# Designing a minibinder for a single-stranded DNA-binding protein

The target is the single-stranded DNA-binding protein of Rheinheimera.

Target sequence: MATDTFILLSVSAGIMEEKGRDPMPYASIEVANVRAKDSSRDGRVVYGSPVLKLKLIDEQTGLPNIQLAKALAKADCYGKPVNFSGVYELAKVKGVEQMTFTVLDAELDAKPVPVKAAS

Starting binder: SSEIEAVLNRLGMNSPFVLDPIRRALEHSGLSPEERRRLARRFAAAAKKTKSKKEFWEAFLDFLDAIQEAKRQ

Folding the sequences together gives this model.
């Protein structure tokens, strides 16, 4: 179990309905790193903070954590740093192994890490 | 439990991928056995009325909400 801070950009959750597939719950967030940090991968250099898509999983059920997604949306913390807890894993994203962070919980009544100096 | 399995069979959803999360939600709830039985009966009643896989998942999510509400009491 790891704890990390990201700037919350958006929350997406519901029951996915696509032709030819069984309806399935889904829950994810889009975040940015708290501090802008240049990176390089696969010959591509990215300046600033790329948007990351993280899955929300209910550890007890193993299903997408729609309840956490609703709580994040209700907290109205968009554009603000939020402390998340979860697990870093190697996963294949479009055939490429990358480190990903799966979110299991969030500190919604916590004091987010500031992203800039107050003055 | 057997009531939920009948609903899953009717909907073509009877698999461990569906059954295990349902069972884990009750087992790890932290609620008293009496509350678990009450919520399980409420869920079964709602599930019996569902006519689609989507409606079933909606009823299950309502069930998870009811579990969380019960834990706050």
């Amino acid at each position: 179990m790891a704890t990390d801070t990201f700037i919350l950009l958006s929350v997406s959750a519901g029951i996915m309905e696509e032709k030819g597939r069984d309806p399935m719950p889904y829950a994810s967030i889009e975040v940015a790193n708290v501090r802008a940090k240049d990176s390089s991968r696969d010959g591509r250099v990215v300046y600033g903070s790329p948007v990351l898509k993280l899955k929300l999983i209910d550890e007890q059920t193993g299903l997408p954590n729609i309840q956490l997604a609703k709580a994040l949306a209700k907290a109205d913390c968009y554009g603000k740093p939020v402390n998340f807890s979860g697990v870093y894993e190697l996963a294949k994203v479009k055939g490429v192994e990358q480190m990903t962070f799966t979110v299991l919980d969030a500190e919604l009544d916590a004091k987010p890490v500031p992203v800039k100096a107050a003055s | 439990s057997s009531e939920i399995e009948a609903v899953l069979n009717r909907l073509g959803m009877n698999s461990p991928f569906v059954l295990d999360p349902i069972r884990r939600a009750l087992e790890h709830s932290g609620l008293s056995p009496e509350e678990r039985r009450r919520l399980a009966r409420r869920f079964a009643a709602a599930a019996k009325k569902t006519k689609s896989k989507k409606e079933f998942w909606e009823a299950f999510l309502d069930f998870l909400d009811a579990i969380q509400e019960a834990k706050r009491q």

Every structure and outcome here comes from computational prediction, and none was measured.

## Binder helices 2, 3 and 4

What happens if Pro33, in the binder's helix 3, changes to Glu? Predicted binding stays about the same, so the starting design remains the template, the best design so far, on which each trial builds. Pro33 has no steady contact with the target to lose. The variant cannot be placed reliably, which leaves the glutamate's surroundings unknown.

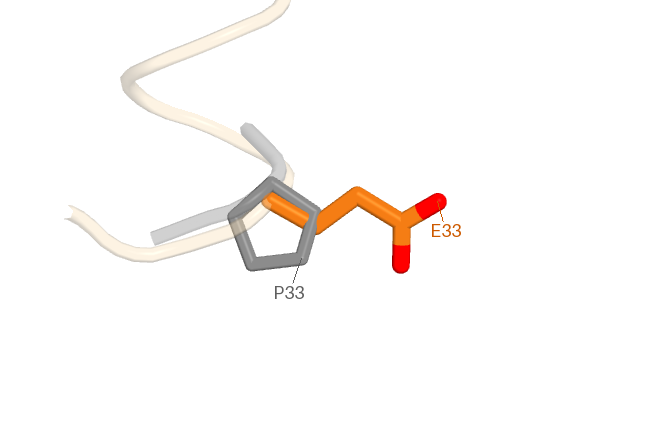
Pro33 to Glu, with the old side chain gray and the new one orange; target residues are blue in close-ups, but none is near enough to draw here. Only one of the repeated predictions is pictured each time, with dashes for its possible hydrogen bonds; the text goes by what most predictions agree on, which may be fewer bonds.

How does the binder fare with Arg24 to Lys in helix 2 and Leu61 to Asp in helix 4? It is predicted to bind worse. In the template, Arg24 lies against the target's loop residues Gln60 and Thr61 and hydrogen-bonds to their backbone, while Leu61 meets target Ile15 and Ile66. The variant's position is uncertain, but lysine offers fewer hydrogen-bond donors and aspartate brings charge to a nonpolar patch, so either could be responsible.

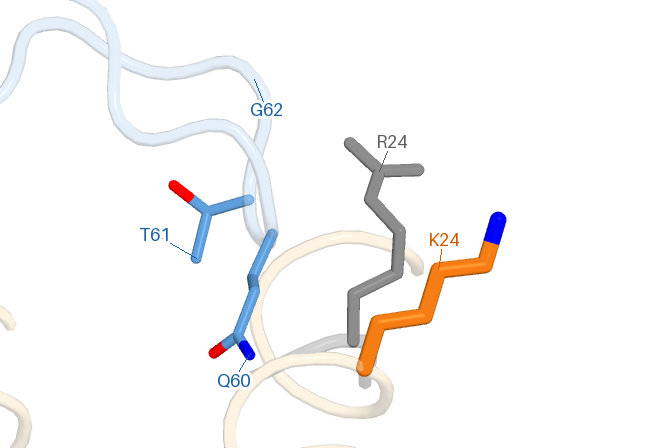
Arg24 to Lys, overlaid on the template's pose beside target Gln60, Thr61 and Gly62.

What about Trp57 to Ile, alone, in the binder's helix 4? This replacement is expected to hurt. Trp57 touches target Ile15, Pro25 and Leu63 and hydrogen-bonds to the backbone of target Pro23. No dependable arrangement emerges for the variant, but isoleucine has neither the broad ring nor its NH donor, suggesting that being hydrophobic is not enough here.

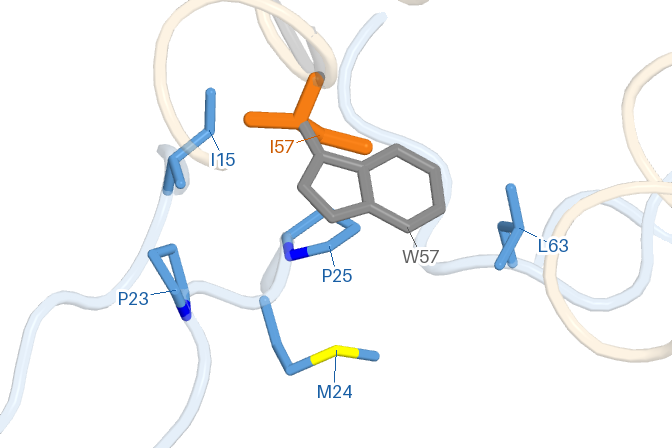
Trp57 to Ile, overlaid on the template's pose among target Ile15, Pro23, Pro25 and Leu63.

What follows from Leu61 to Trp with Asp65 to His, a turn apart on the same helix? The modelled interaction gets weaker. The template's Asp65 hydrogen-bonds to target Gln67 and forms a salt bridge with target Lys70. Histidine removes the negative charge, and tryptophan may fit poorly where leucine sits. With two replacements and no trustworthy model of the complex, the cause stays open.

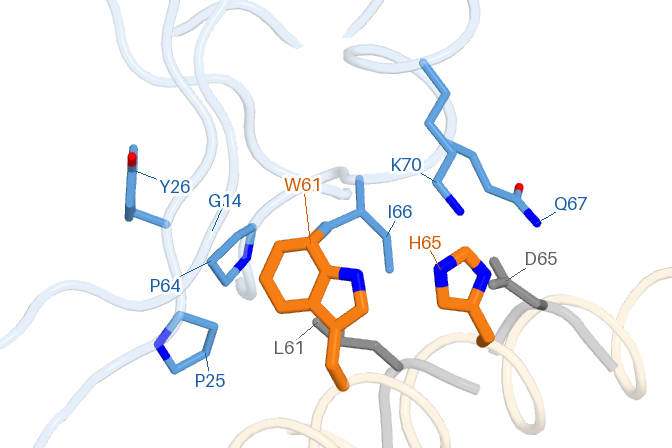
Leu61 to Trp and Asp65 to His, near target Pro25, Pro64, Ile66, Gln67 and Lys70.

Suppose the binder takes Arg24 to Glu, Leu64 to Met and Asp65 to Asn: what then? Together they are expected to hurt. The template's Leu64, in helix 4, bonds to target Gln67 through its own backbone, which methionine could in principle also do. Reversing the charge at binder position 24 and removing it at 65 seem likelier causes, though the new contacts cannot be established.

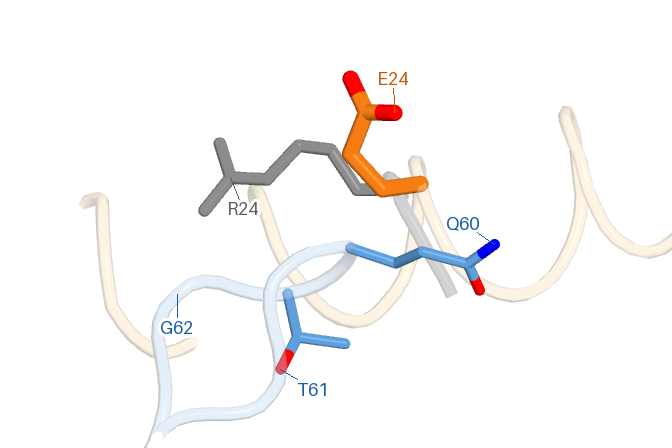
Arg24 to Glu, superimposed on the template's pose next to target Gln60, Thr61 and Gly62.

## The target's acidic residues and Gln60 loop

What do Lys54 to Ser and Asp65 to Glu do in the binder's helix 4? They weaken the modelled interaction. Lys54 rests against target Ile15, Glu17 and Pro23 and pairs its charge with that glutamate, a job for which serine is short and uncharged. Glutamate at binder position 65 keeps the charge but extends its reach. The variant has no clear placement, and neither replacement can be singled out.

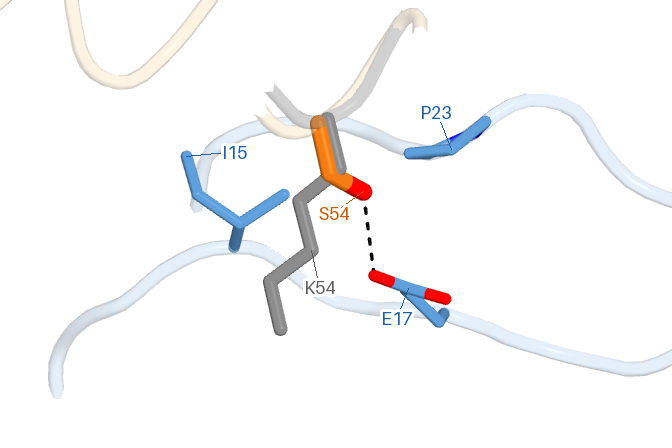
Lys54 to Ser, with target Ile15, Glu17 and Pro23.

How do Arg24 to Lys, Lys53 to Tyr and Leu64 to Lys work together? This binder is predicted to bind worse, and the starting design is still the template. Its Lys53, in helix 4, touches target Asp22 and Pro23 and makes a salt bridge with the aspartate, which tyrosine cannot reproduce. That is only one possible cause, since the three replacements come together and the resulting geometry is unreliable.

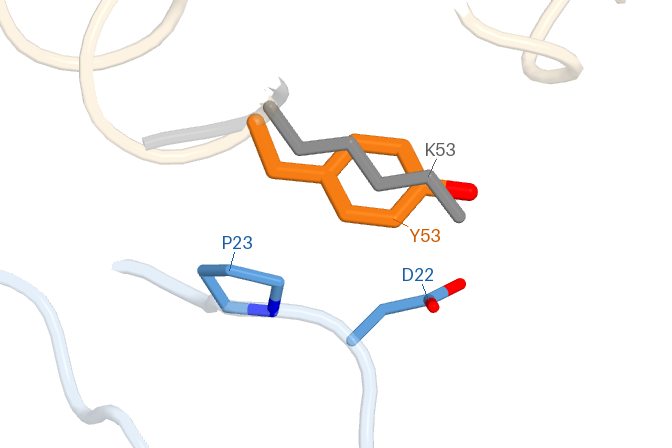
Lys53 to Tyr, laid over the template's pose beside target Asp22 and Pro23.

What comes of Asn14 to Asp in a binder loop, plus Ser15 to Val and His28 to Gly in helix 2? The modelled interaction gets stronger, and all three enter the template. Binder positions 14 and 15 make no steady target contact before or after. His28 leans on target Gln60, whereas Gly28 hydrogen-bonds to it through the binder's backbone. Removing the ring may allow a closer approach, but the other two replacements could also contribute.

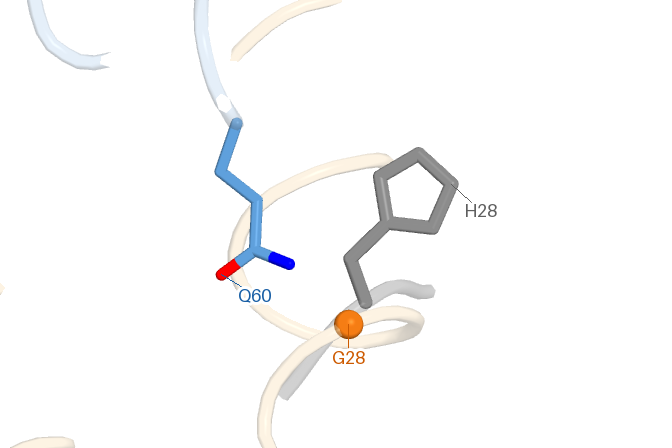
His28 to Gly, next to target Gln60.

What does Arg24 to Met do on its own? The binder is predicted to bind worse. Arginine's hydrogen bonds to the backbone of target Gln60 and Thr61 disappear, and methionine only grazes those residues. This stretch of loop appears to favor a side chain that offers hydrogen-bond donors as well as length.

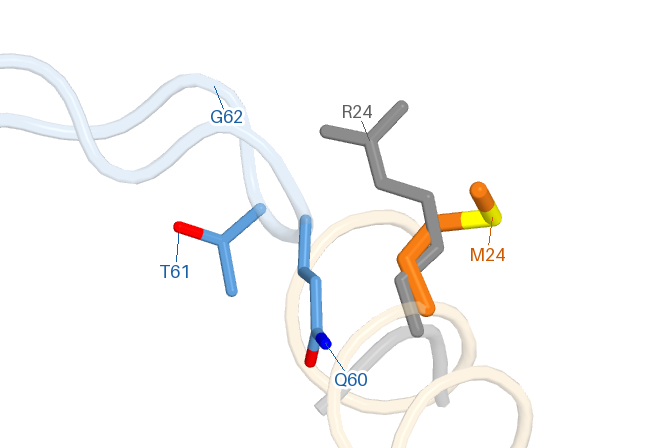
Arg24 to Met, beside target Gln60, Thr61 and Gly62.

## In and around the target's nonpolar patch

How does the binder respond to Arg41 to Gln in helix 3 and Leu61 to Ile in helix 4? The pair is expected to help, and both are carried forward. Neither residue at position 41 steadily touches the target, and Ile61 meets target Ile15 and Ile66 as leucine does. Binder Leu64 even loses its backbone hydrogen bond to target Gln67, so the contacts do not explain the gain.

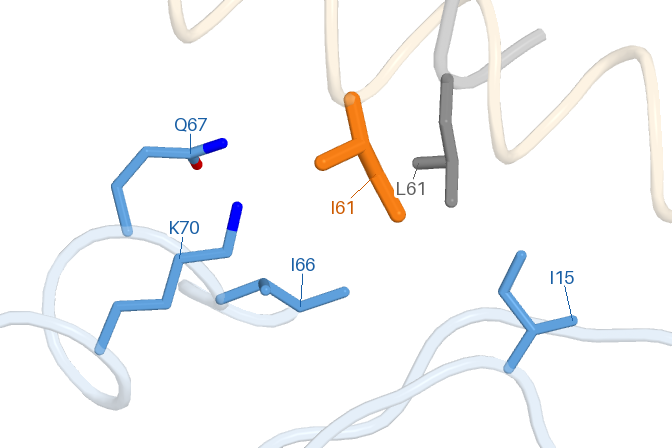
Leu61 to Ile, with target Ile15, Ile66, Gln67 and Lys70.

What is the effect of Asp20 to Asn in the binder's helix 2? The modelled interaction is essentially unchanged, and the template keeps Asp20. Neither side chain has a lasting contact with the target, which may be why removing the charge matters little.

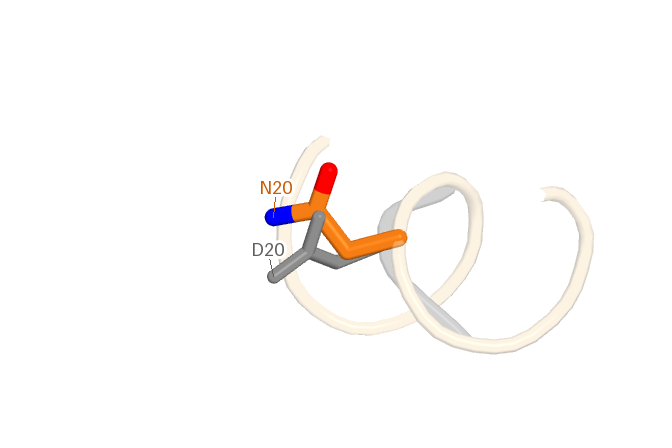
Asp20 to Asn, with no target residue close enough to show.

And what of the next binder residue, with Pro21 to Met? This is expected to hurt a great deal. Proline sits against target Thr61 and Leu63, and methionine keeps only Leu63. Elsewhere, binder Phe17 loses target Leu63, binder Lys54 loses target Ile15, and binder Arg24 loses its bond to the backbone of target Gln60. New contacts from binder Trp57 and Ile61 to target Pro23 and Gly14, respectively, do not compensate. Such scattered changes suggest that the longer side chain shifts how the binder sits.

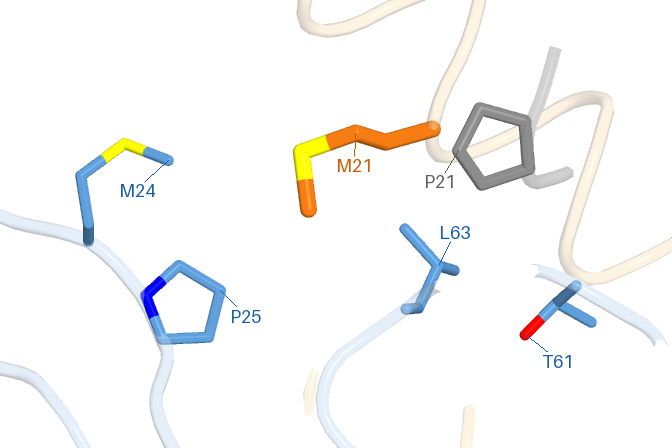
Pro21 to Met, among target Met24, Pro25, Thr61 and Leu63.

Where do Pro21 to Lys, Lys54 to His and Leu64 to Phe leave the binder? It is predicted to bind worse. Lys21 keeps proline's partners and adds a hydrogen bond to the backbone of target Thr61, while Phe64 touches target Asp58 as well as Gln67. However, His54 trades the salt bridge with target Glu17 for a hydrogen bond and loses target Pro23. Binder Arg24 also loses its bond to the backbone of target Gln60, and binder Trp57 parts from target Leu63. The losses apparently outweigh the additions.

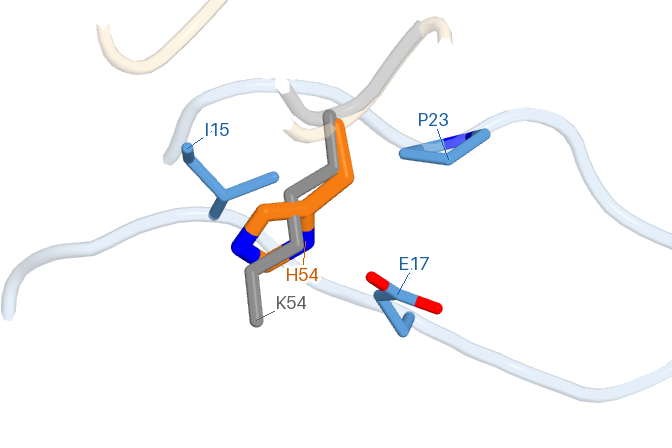
Lys54 to His, near target Ile15, Glu17 and Pro23.

What if the binder's helix 2 carries both Phe17 to Met and Arg24 to Glu? The modelled interaction gets much weaker. Phe17 lies against target Met24 and Leu63, but its replacement only brushes the former. Glu24 hardly reaches target Gln60 and Thr61, and its carboxylate cannot donate arginine's hydrogen bond to the Gln60 backbone. Nonpolar and polar contacts fade together, so their shares of the loss are unknown.

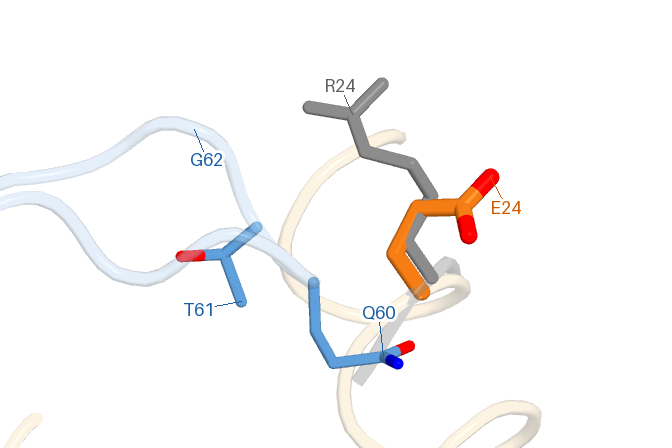
Arg24 to Glu, alongside target Gln60, Thr61 and Gly62.

## The target's Gln67 helix and the adjoining loop

How does Asp65 to Gln, alone, affect the binder? It is expected to hurt. Aspartate's hydrogen bond to target Gln67 and salt bridge to target Lys70 give way to a faint touch on Gln67. The short acidic side chain seems better placed for this polar part of the helix, though length and charge change together.

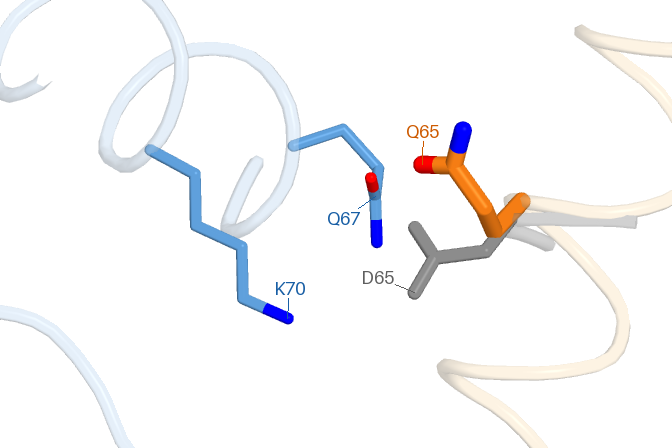
Asp65 to Gln, with target Gln67 and Lys70.

What does Ile61 to Tyr do in the binder's helix 4? This design is predicted to bind better and becomes the template. Tyrosine keeps target Ile66, exchanges target Ile15 for Pro25, and hydrogen-bonds to the backbone of target Pro64. The backbones of binder Arg24 and Leu64 gain bonds to target Gln60 and Gln67, respectively, although Leu64 stops packing against Gln67 and binder Asp65 loses its salt bridge to target Lys70. A ring tipped with a hydroxyl plausibly suits a nonpolar site bordered by accessible backbone.

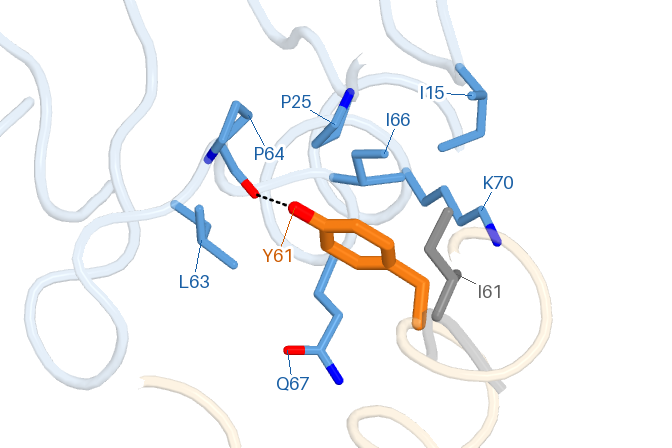
Ile61 to Tyr, among target Ile15, Pro25, Pro64, Ile66 and Gln67.

What happens with Pro21 to Ile in this template? Predicted binding is far worse. Isoleucine touches target Thr61 and Leu63, as proline does, yet binder Phe17 loses target Met24, and binder Arg24 loses its hydrogen bonds with target Gln60. As with methionine and lysine here, contacts suffer elsewhere, suggesting that proline's compact ring or constrained backbone helps position its neighbors.

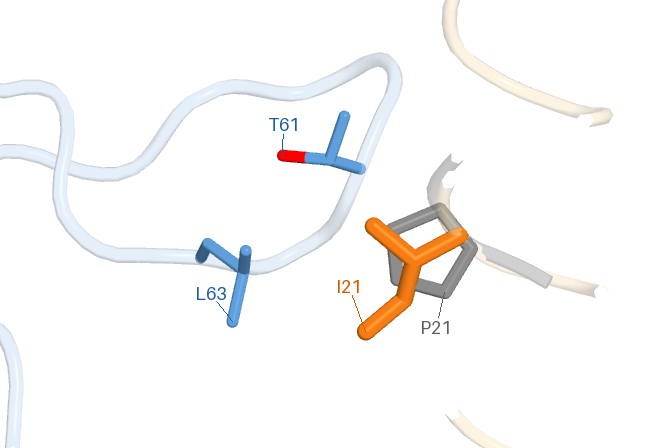
Pro21 to Ile, beside target Thr61 and Leu63.

How does Leu64 to Ile play out in the binder's helix 4? The modelled interaction is about as strong as before, so the template retains leucine. The backbone hydrogen bond from position 64 to target Gln67 gives way to packing, while Gln67 gains a bond from the backbone of binder Tyr61 and a contact with binder Gln68. These exchanges may roughly cancel.

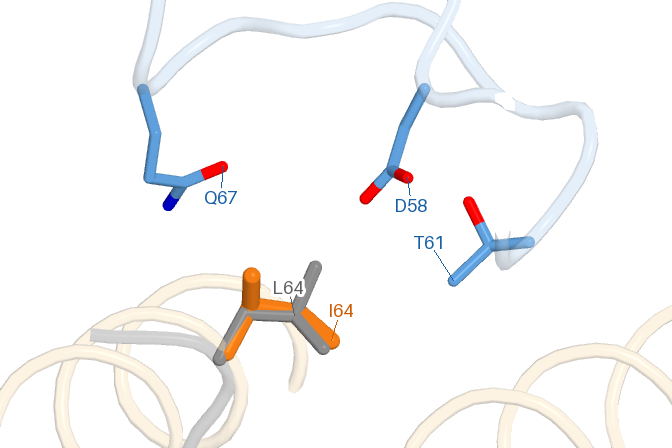
Leu64 to Ile, near target Asp58, Thr61 and Gln67.

## The whole interface

The best design carries Asn14 to Asp, Ser15 to Val, His28 to Gly, Arg41 to Gln and Leu61 to Tyr, the last by way of isoleucine. It is predicted to bind far better than the starting design, with a confidently modelled interface.

Final binder: SSEIEAVLNRLGMDVPFVLDPIRRALEGSGLSPEERRRLAQRFAAAAKKTKSKKEFWEAFYDFLDAIQEAKRQ

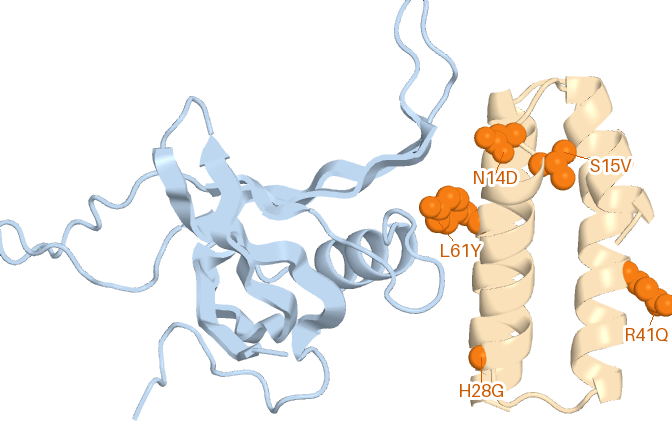
The final complex, with the target pale blue, the binder pale orange and side chains that differ from the start as orange spheres.

On the binder's helix 2, the predictions favor proline at 21 against target Thr61 and Leu63, and arginine at 24 to donate hydrogen bonds to the backbone of target Gln60 and Thr61. Binder Phe17 adds nonpolar contact with target Met24 and Leu63, though it is never replaced alone.

On helix 4, they favor aromatic side chains that both cover nonpolar surface and bond to backbone: Trp57 to target Pro23 and Tyr61 to target Pro64. The binder's untested Phe60 rests on target Leu63. Around this center, binder Lys53 and Lys54 pair with target Asp22 and Glu17, although their importance is inferred only from combined replacements. Aspartate is preferred at binder position 65, where the hydrogen bond to target Gln67 persists even without the salt bridge.

The predictions argue most strongly against larger side chains at binder position 21 and against giving up Phe17 and Arg24 together. They also discourage methionine at 24, isoleucine at 57 and glutamine at 65, and favor judging each new contact by what it costs the rest of the interface.